User: The target is a DUF3562 domain-containing protein from Nocardia: MRDDEDTQIQFALERLIRRHPEVPPSRVAGVVAQAREVFVDAKVRNFVPLLIERRAALELAAMSGVQSVPAHP

The starting binder is a nanobody, numbered sequentially along its chain: EVQLVESGGGVVQPGRSLRLSCAASGFDLEAYNMHWVRQAPGKGLEWIGNINFQGITKYNPSLKSLVTISRDDSTNTLYLQMNSLRAEDTAIYYCARQKFLSGVLAYWGKGTLVTVSS

A model of the two together, with the target as the first chain:
Amino acid sequence: MRDDEDTQIQFALERLIRRHPEVPPSRVAGVVAQAREVFVDAKVRNFVPLLIERRAALELAAMSGVQSVPAHP
Amino acid sequence: EVQLVESGGGVVQPGRSLRLSCAASGFDLEAYNMHWVRQAPGKGLEWIGNINFQGITKYNPSLKSLVTISRDDSTNTLYLQMNSLRAEDTAIYYCARQKFLSGVLAYWGKGTLVTVSS
């Protein structure tokens, strides 16, 4: 079970590395690892790899400084 | 495809040093925890050590003073420096990639043979 989740997270890592060629791969790995920590205790695991990838992608976009996401109330 | 190709093995005299290389392709070596493992003739696998994606090394306590693991991210190459070689260091030396955020060594090279002989 967790083996399949780990595989999905590794695929997410590889996608994020390709999408962010200006970010060192070791730094992308760090962002994904930190994002995973947010969900370590989640009881429902079905979407955890997707949520990790989404969170990591937002963090990587913020690092580039190309676009800022407006703050909303 | 993930490929790992070890090189630098051969016959070496006792007391000498040797550096092994592991050329990685199909992935960015710096994103993964990378390991060196050896197998002496007729024996099981012995873990030598690793370097994690943050660049931190850990070693088998029995080998700690004799080995150094490093990597060169620009050439995507992992290294094992071995010093003060002895006959018991004769083995096939493998590099292996750990599955991301897992304890499993899922990807292995074919190995390079080191023979320590007078």

Every structure and outcome here reflects a computer prediction, not an experiment.

In the binder, E30 touches target P25 and hydrogen-bonds to S26, A31 touches target P25, and F53 covers target A29 and G30. Say whether E30->Y, A31->S and F53->V together raise binding.

Expert: They don't; predicted binding falls sharply. The variant has no reliable placement on the target, and this round cannot separate the three mutations.

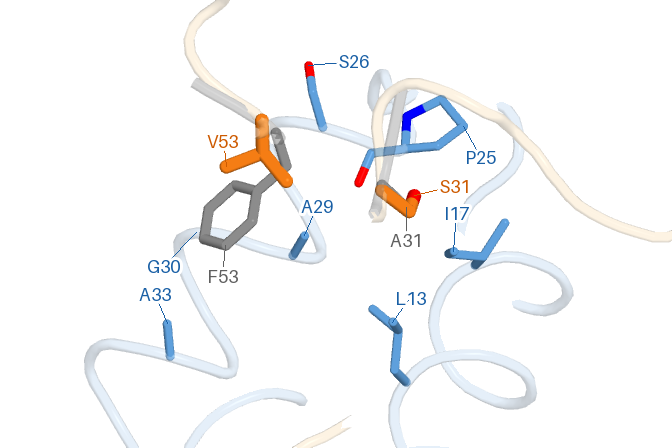
F53->V and A31->S overlaid on the earlier pose near target P25, A29 and G30, with old side chains gray, new ones orange and target residues blue. Each close-up shows one of several predicted models, with close polar atoms joined by dashes; the discussion ignores those that don't recur across predictions.

User: Binder Y32 lies against target Q10 and L13 and hydrogen-bonds to E14. Does Y32->T bind more tightly or more loosely than the parent sequence?

Expert: More loosely, by prediction. Threonine makes no lasting contact, probably because it is too short. Binder R97 gains a salt bridge to target E14, but binder E30 loses its bond to the target's S26 backbone.

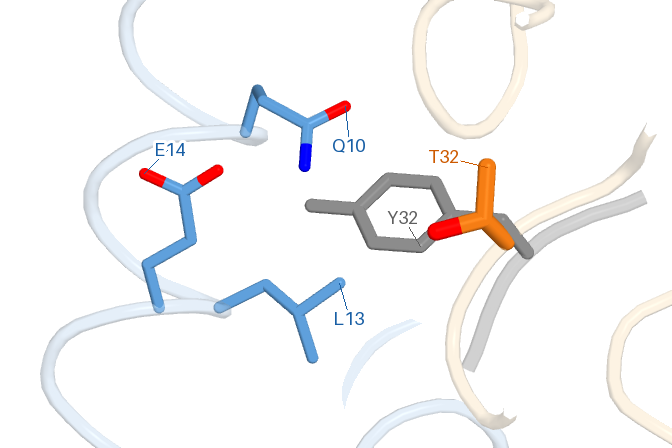
Y32->T beside target Q10, L13 and E14.

User: Binder D28 touches target P25, binder E30 meets P25 and S26, and binder L101 rests on target A33 and R36. How does D28->L, E30->T plus L101->R stack up against the parent sequence?

Expert: Far behind it in predicted binding. No dependable pose emerges, so contacts cannot identify the cause.

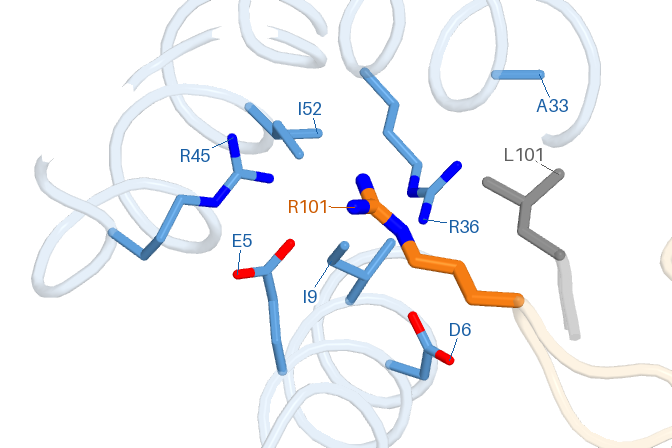
L101->R overlaid on the earlier pose near target A33 and R36.

User: Say whether F53->V alone, replacing the ring over target A29 and G30, raises binding.

Expert: It doesn't; it greatly lowers predicted binding and leaves the pose uncertain. Alanine and glycine make a flat patch on the target helix, which a broad ring probably covers better than short, branched valine.

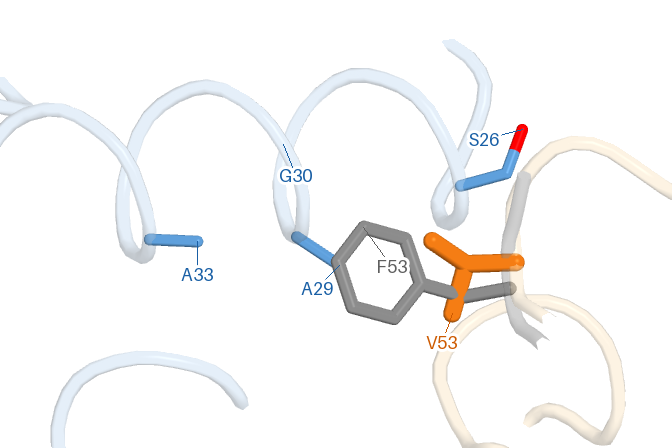
F53->V beside target A29 and G30.

User: Binder R97 only grazes target Q10. Is binding tighter or looser with R97->S?

Expert: Neither; it is predicted to bind about as well. Serine makes no stable contact, suggesting that arginine adds little here. The parent sequence keeps R97.

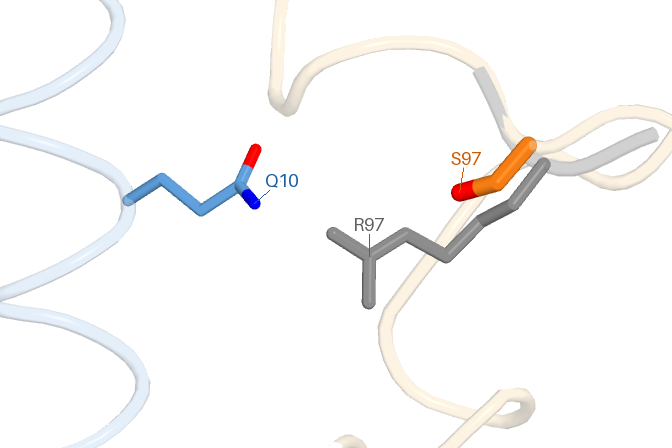
R97->S near target Q10.

User: Binder K99 forms a salt bridge with target D3, touches D6 and hydrogen-bonds to T7. How does K99->I compare when joined by F53->L and L101->D, which alter the cover over target A29, G30, A33 and R36?

Expert: Far behind the parent sequence, as modelled, with no trustworthy pose. Losing a charge pair, a ring and a hydrophobic contact could each contribute.

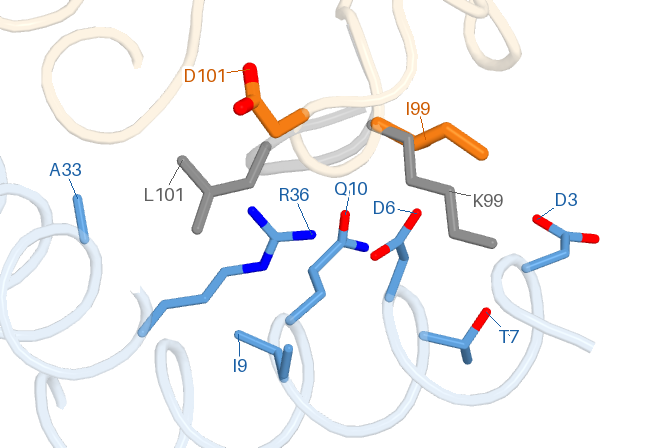
K99->I and L101->D overlaid on the earlier pose near target D3, D6, T7, A33 and R36.

User: Say whether F53->Q, again over target A29 and G30, raises binding.

Expert: It doesn't; computed binding drops. Glutamine merely brushes target S26 and A29, so a flexible polar chain seems a poor substitute for the ring.

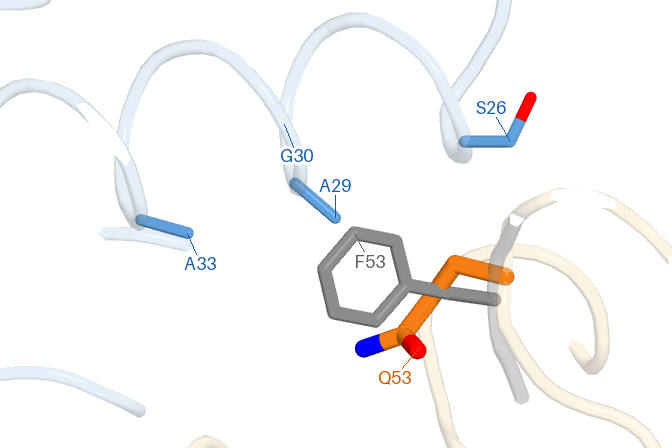
F53->Q beside target S26, A29 and G30.

User: Binder D28, in CDR1, touches target P25. Does D28->Y bind more tightly or more loosely?

Expert: More tightly, by prediction, and it becomes the parent sequence. Tyrosine keeps target P25 and also reaches I17, probably burying a nonpolar patch that suits aspartate poorly.

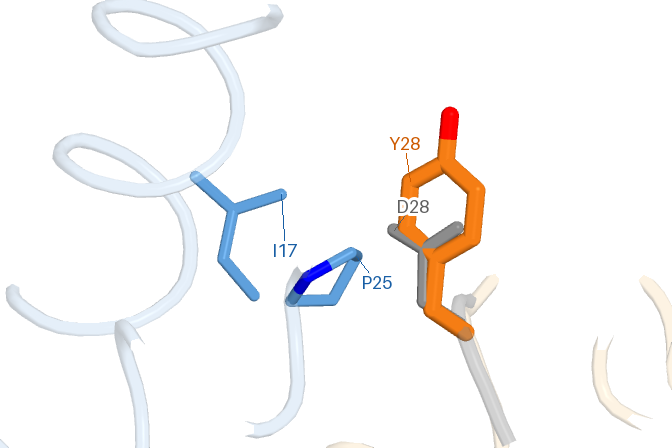
D28->Y beside target I17 and P25.

User: Binder F53 covers target A29 and G30, binder R97 grazes target Q10, and binder L101 meets target A33 and R36. How does F53->T, R97->Q plus L101->W stack up?

Expert: Far behind in predicted binding, with no settled pose. Losing the F53 ring is a plausible cause given earlier rounds, but it is not isolated here.

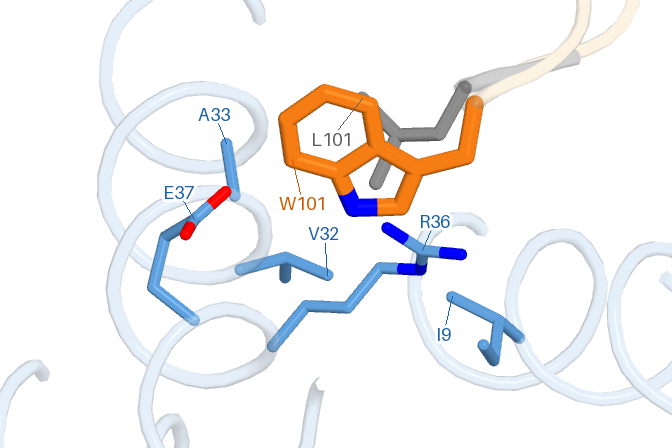
L101->W near target V32, A33 and R36.

User: Say whether L101->R alone, at the contact with target A33 and R36, raises binding.

Expert: It doesn't; expected binding falls steeply, and the binder cannot be placed reliably. Arginine likely sacrifices hydrophobic packing while bringing positive charge near target R36.

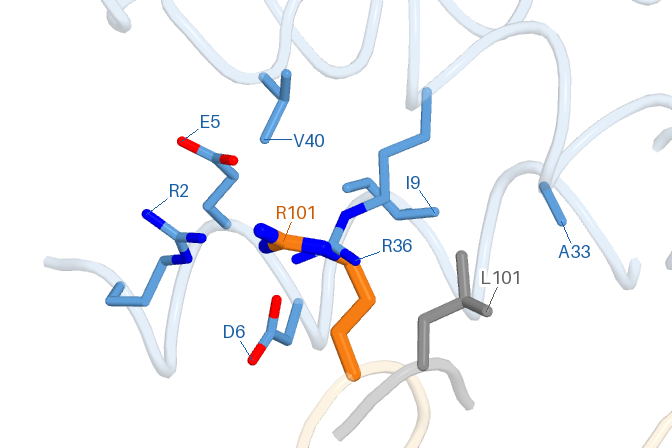
L101->R overlaid on the earlier pose near target I9, A33 and R36.

User: Binder A106, in CDR3, has no consistent target contact. Is A106->D tighter or looser?

Expert: Tighter, as modelled, so it joins the parent sequence. Aspartate lightly touches target Q10. It may offer that amide a polar partner, though so faint a contact hardly explains the gain.

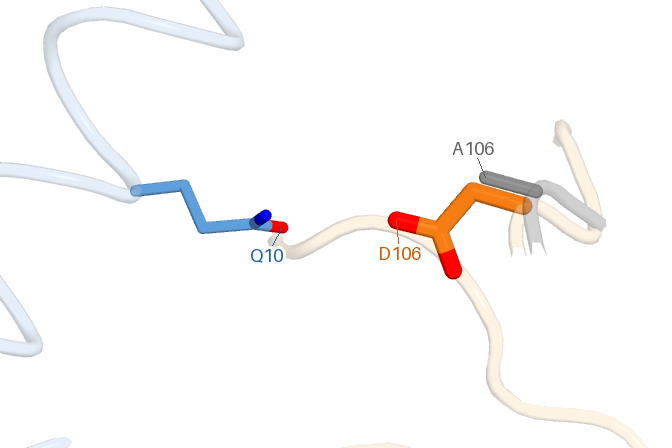
A106->D near target Q10.

User: How does L101->W alone, replacing the leucine on target A33 and R36, compare with the parent sequence?

Expert: Far behind it in predicted binding. Tryptophan keeps both contacts, but binder Y32 loses target L13. The extra bulk may shift the binder, disturbing packing elsewhere.

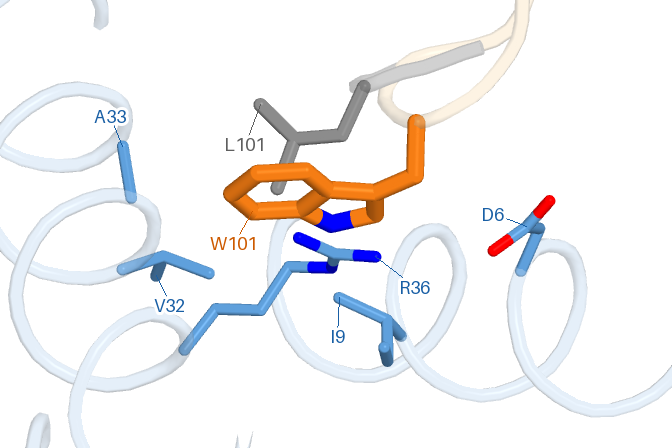
L101->W beside target A33 and R36.

User: Binder Y28 rests on target I17 and P25, while binder N33 and Q98 make no lasting contact. Say whether Y28->F, N33->A and Q98->E together raise binding.

Expert: They do, by prediction, and all three enter the parent sequence. F28 keeps both contacts, suggesting the hydroxyl is dispensable. Binder A33 stays uninvolved, and E98 brushes target Q10. Binder F53 gains target A33, while binder K99 loses its packing against target T7. No single mutation can take the credit.

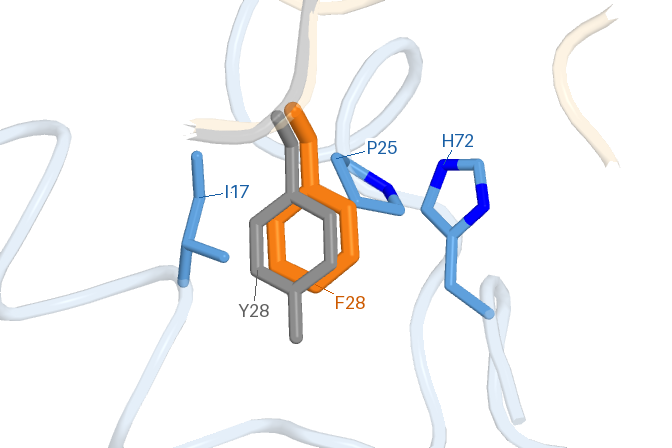
Y28->F beside target I17 and P25.

User: Binder F27 grazes target E14, binder E98 grazes target Q10, and binder S102 sits against target D6. Is F27->Y, E98->D plus S102->E tighter or looser?

Expert: Much looser, as computed. Y27 still grazes target E14, D98 loses contact, and binder K99 comes off target D6. E102 forms a salt bridge with target R36 but lies close to the negative D6, so repulsion may outweigh the new pairing.

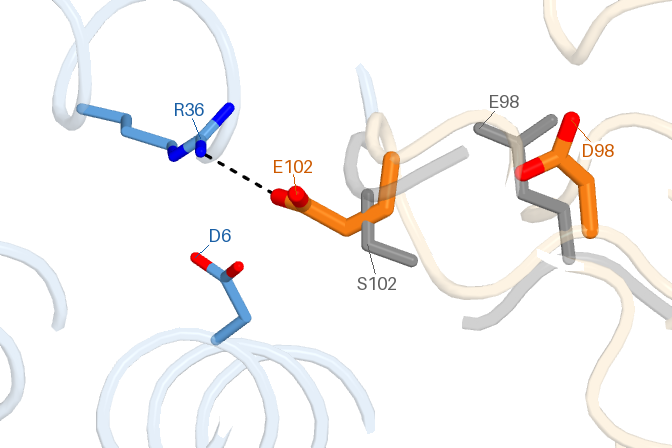
S102->E and E98->D with target D6 and R36.

User: Binder A31 touches target P25. How does A31->M stack up?

Expert: Far behind in predicted binding, without a credible pose. Methionine probably overfills a space suited to a methyl group.

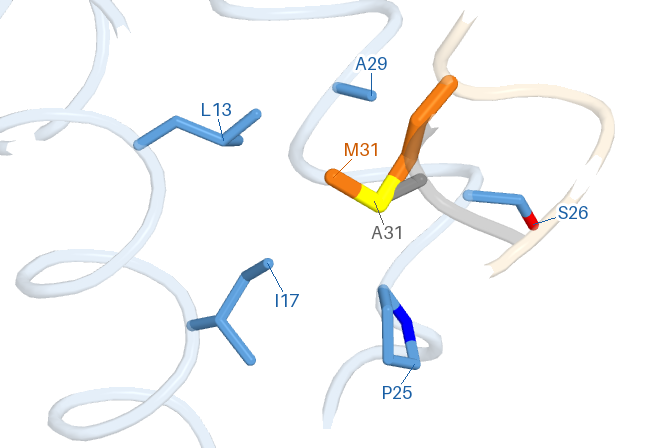
A31->M near target L13, I17 and P25.

User: Binder F100 nestles among target I9, Q10, L13, A29 and V32, and its backbone hydrogen-bonds to Q10. Say whether F100->Y raises binding.

Expert: It doesn't; predicted binding is flat, and F100 stays. Tyrosine retains those contacts and adds hydrogen bonds to the target backbone at A29 and A33. These may only repay the cost of stripping water from the hydroxyl.

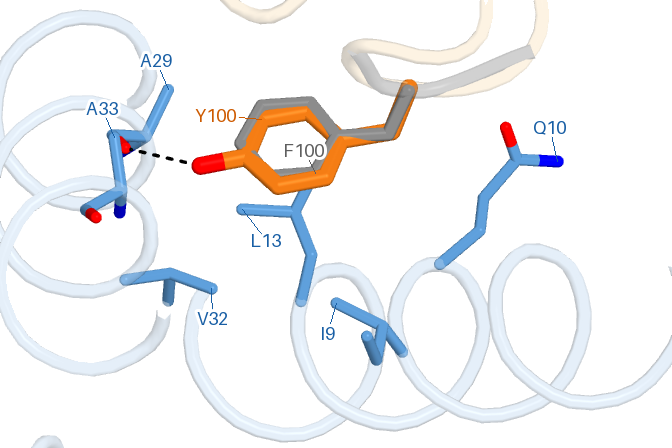
F100->Y among target I9, L13, A29, V32 and A33.

User: Does S102->Y, at the contact with target D6, bind more tightly or more loosely?

Expert: Far more loosely, by prediction. Tyrosine still meets D6, and binder K99 regains packing against target T7, so the contacts don't explain the loss. The site may simply need a small residue.

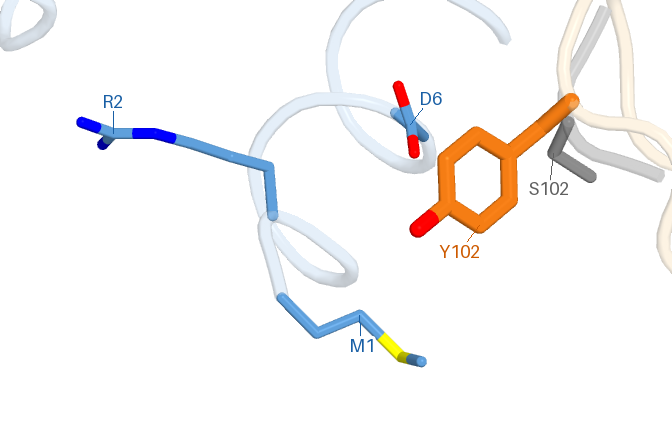
S102->Y beside target M1, R2 and D6.

User: Binder E30 holds target P25 and S26, binder F53 covers target A29, G30 and A33, and binder F100 sits among target I9, L13 and V32. How does E30->D, F53->Y plus F100->W compare?

Expert: Far behind the parent sequence, as modelled. D30 touches target S26 but loses the hydrogen bonds and P25. Y53 loses target A33 as W100 reaches it, and binder L101 leaves target A33 and R36. Tryptophan may displace its neighbor, though the other mutations could also matter.

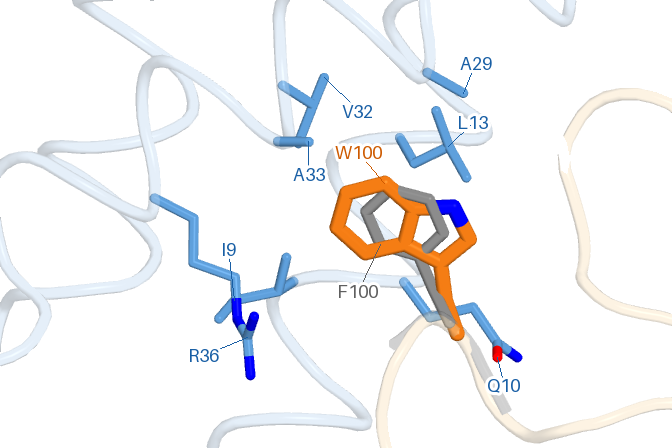
F100->W among target I9, L13, V32, A33 and R36.

User: Binder E30 hydrogen-bonds to target S26, binder F100 lies between the target helices, and binder D106 now hydrogen-bonds to target Q10. Say whether E30->L, F100->H and D106->N raise binding.

Expert: They don't; predicted binding drops heavily, and no pose is convincing. Leucine's side chain cannot hydrogen-bond, and histidine may be too polar for the groove, but each mutation's share is unknown.

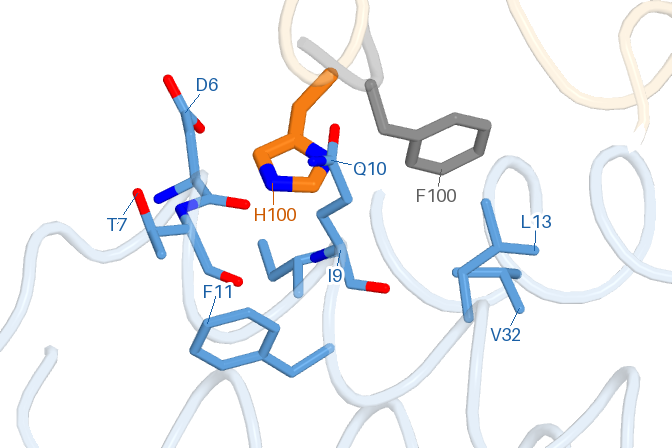
F100->H overlaid on the earlier pose near target I9, Q10, L13 and V32.

User: Which design comes out best?

Expert: The one carrying D28->F, N33->A, Q98->E and A106->D, with a confidently modelled interface and far better predicted binding than the start: EVQLVESGGGVVQPGRSLRLSCAASGFFLEAYAMHWVRQAPGKGLEWIGNINFQGITKYNPSLKSLVTISRDDSTNTLYLQMNSLRAEDTAIYYCAREKFLSGVLDYWGKGTLVTVSS

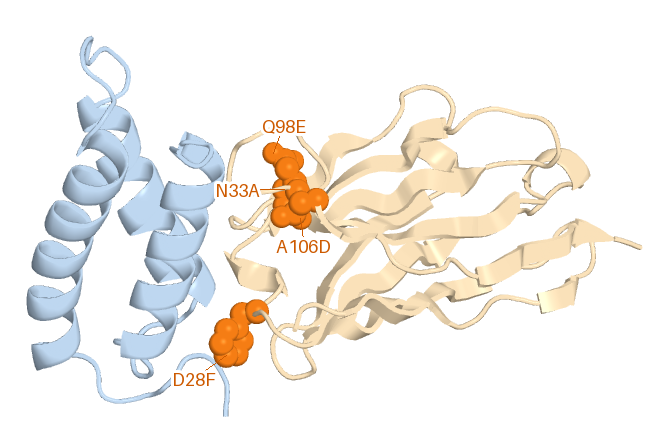
The final complex, with the target pale blue, the binder pale orange and side chains that differ from the start as orange spheres.

User: What does this target want from a binder?

Expert: The predictions favor well-fitted hydrophobic side chains across two target helices. Binder position 100 takes phenylalanine or tyrosine among target I9, L13, A29 and V32. Position 53 favors phenylalanine over target A29 and G30, position 101 leucine against target A33 and R36, and position 28 an aromatic ring on target I17 and P25.

Around that core, the favored design has hydrogen bonds from binder E30, Y32, K99 and D106 to target S26, E14, T7 and Q10, respectively. Of these, only Y32 and D106 have support from single mutations.

The predictions argue against bulk at binder positions 31 and 102, removing the rings at 32 or 53, arginine or tryptophan at 101, and possibly negative charge beside target D6. An added hydrogen bond or salt bridge does not by itself ensure better predicted binding.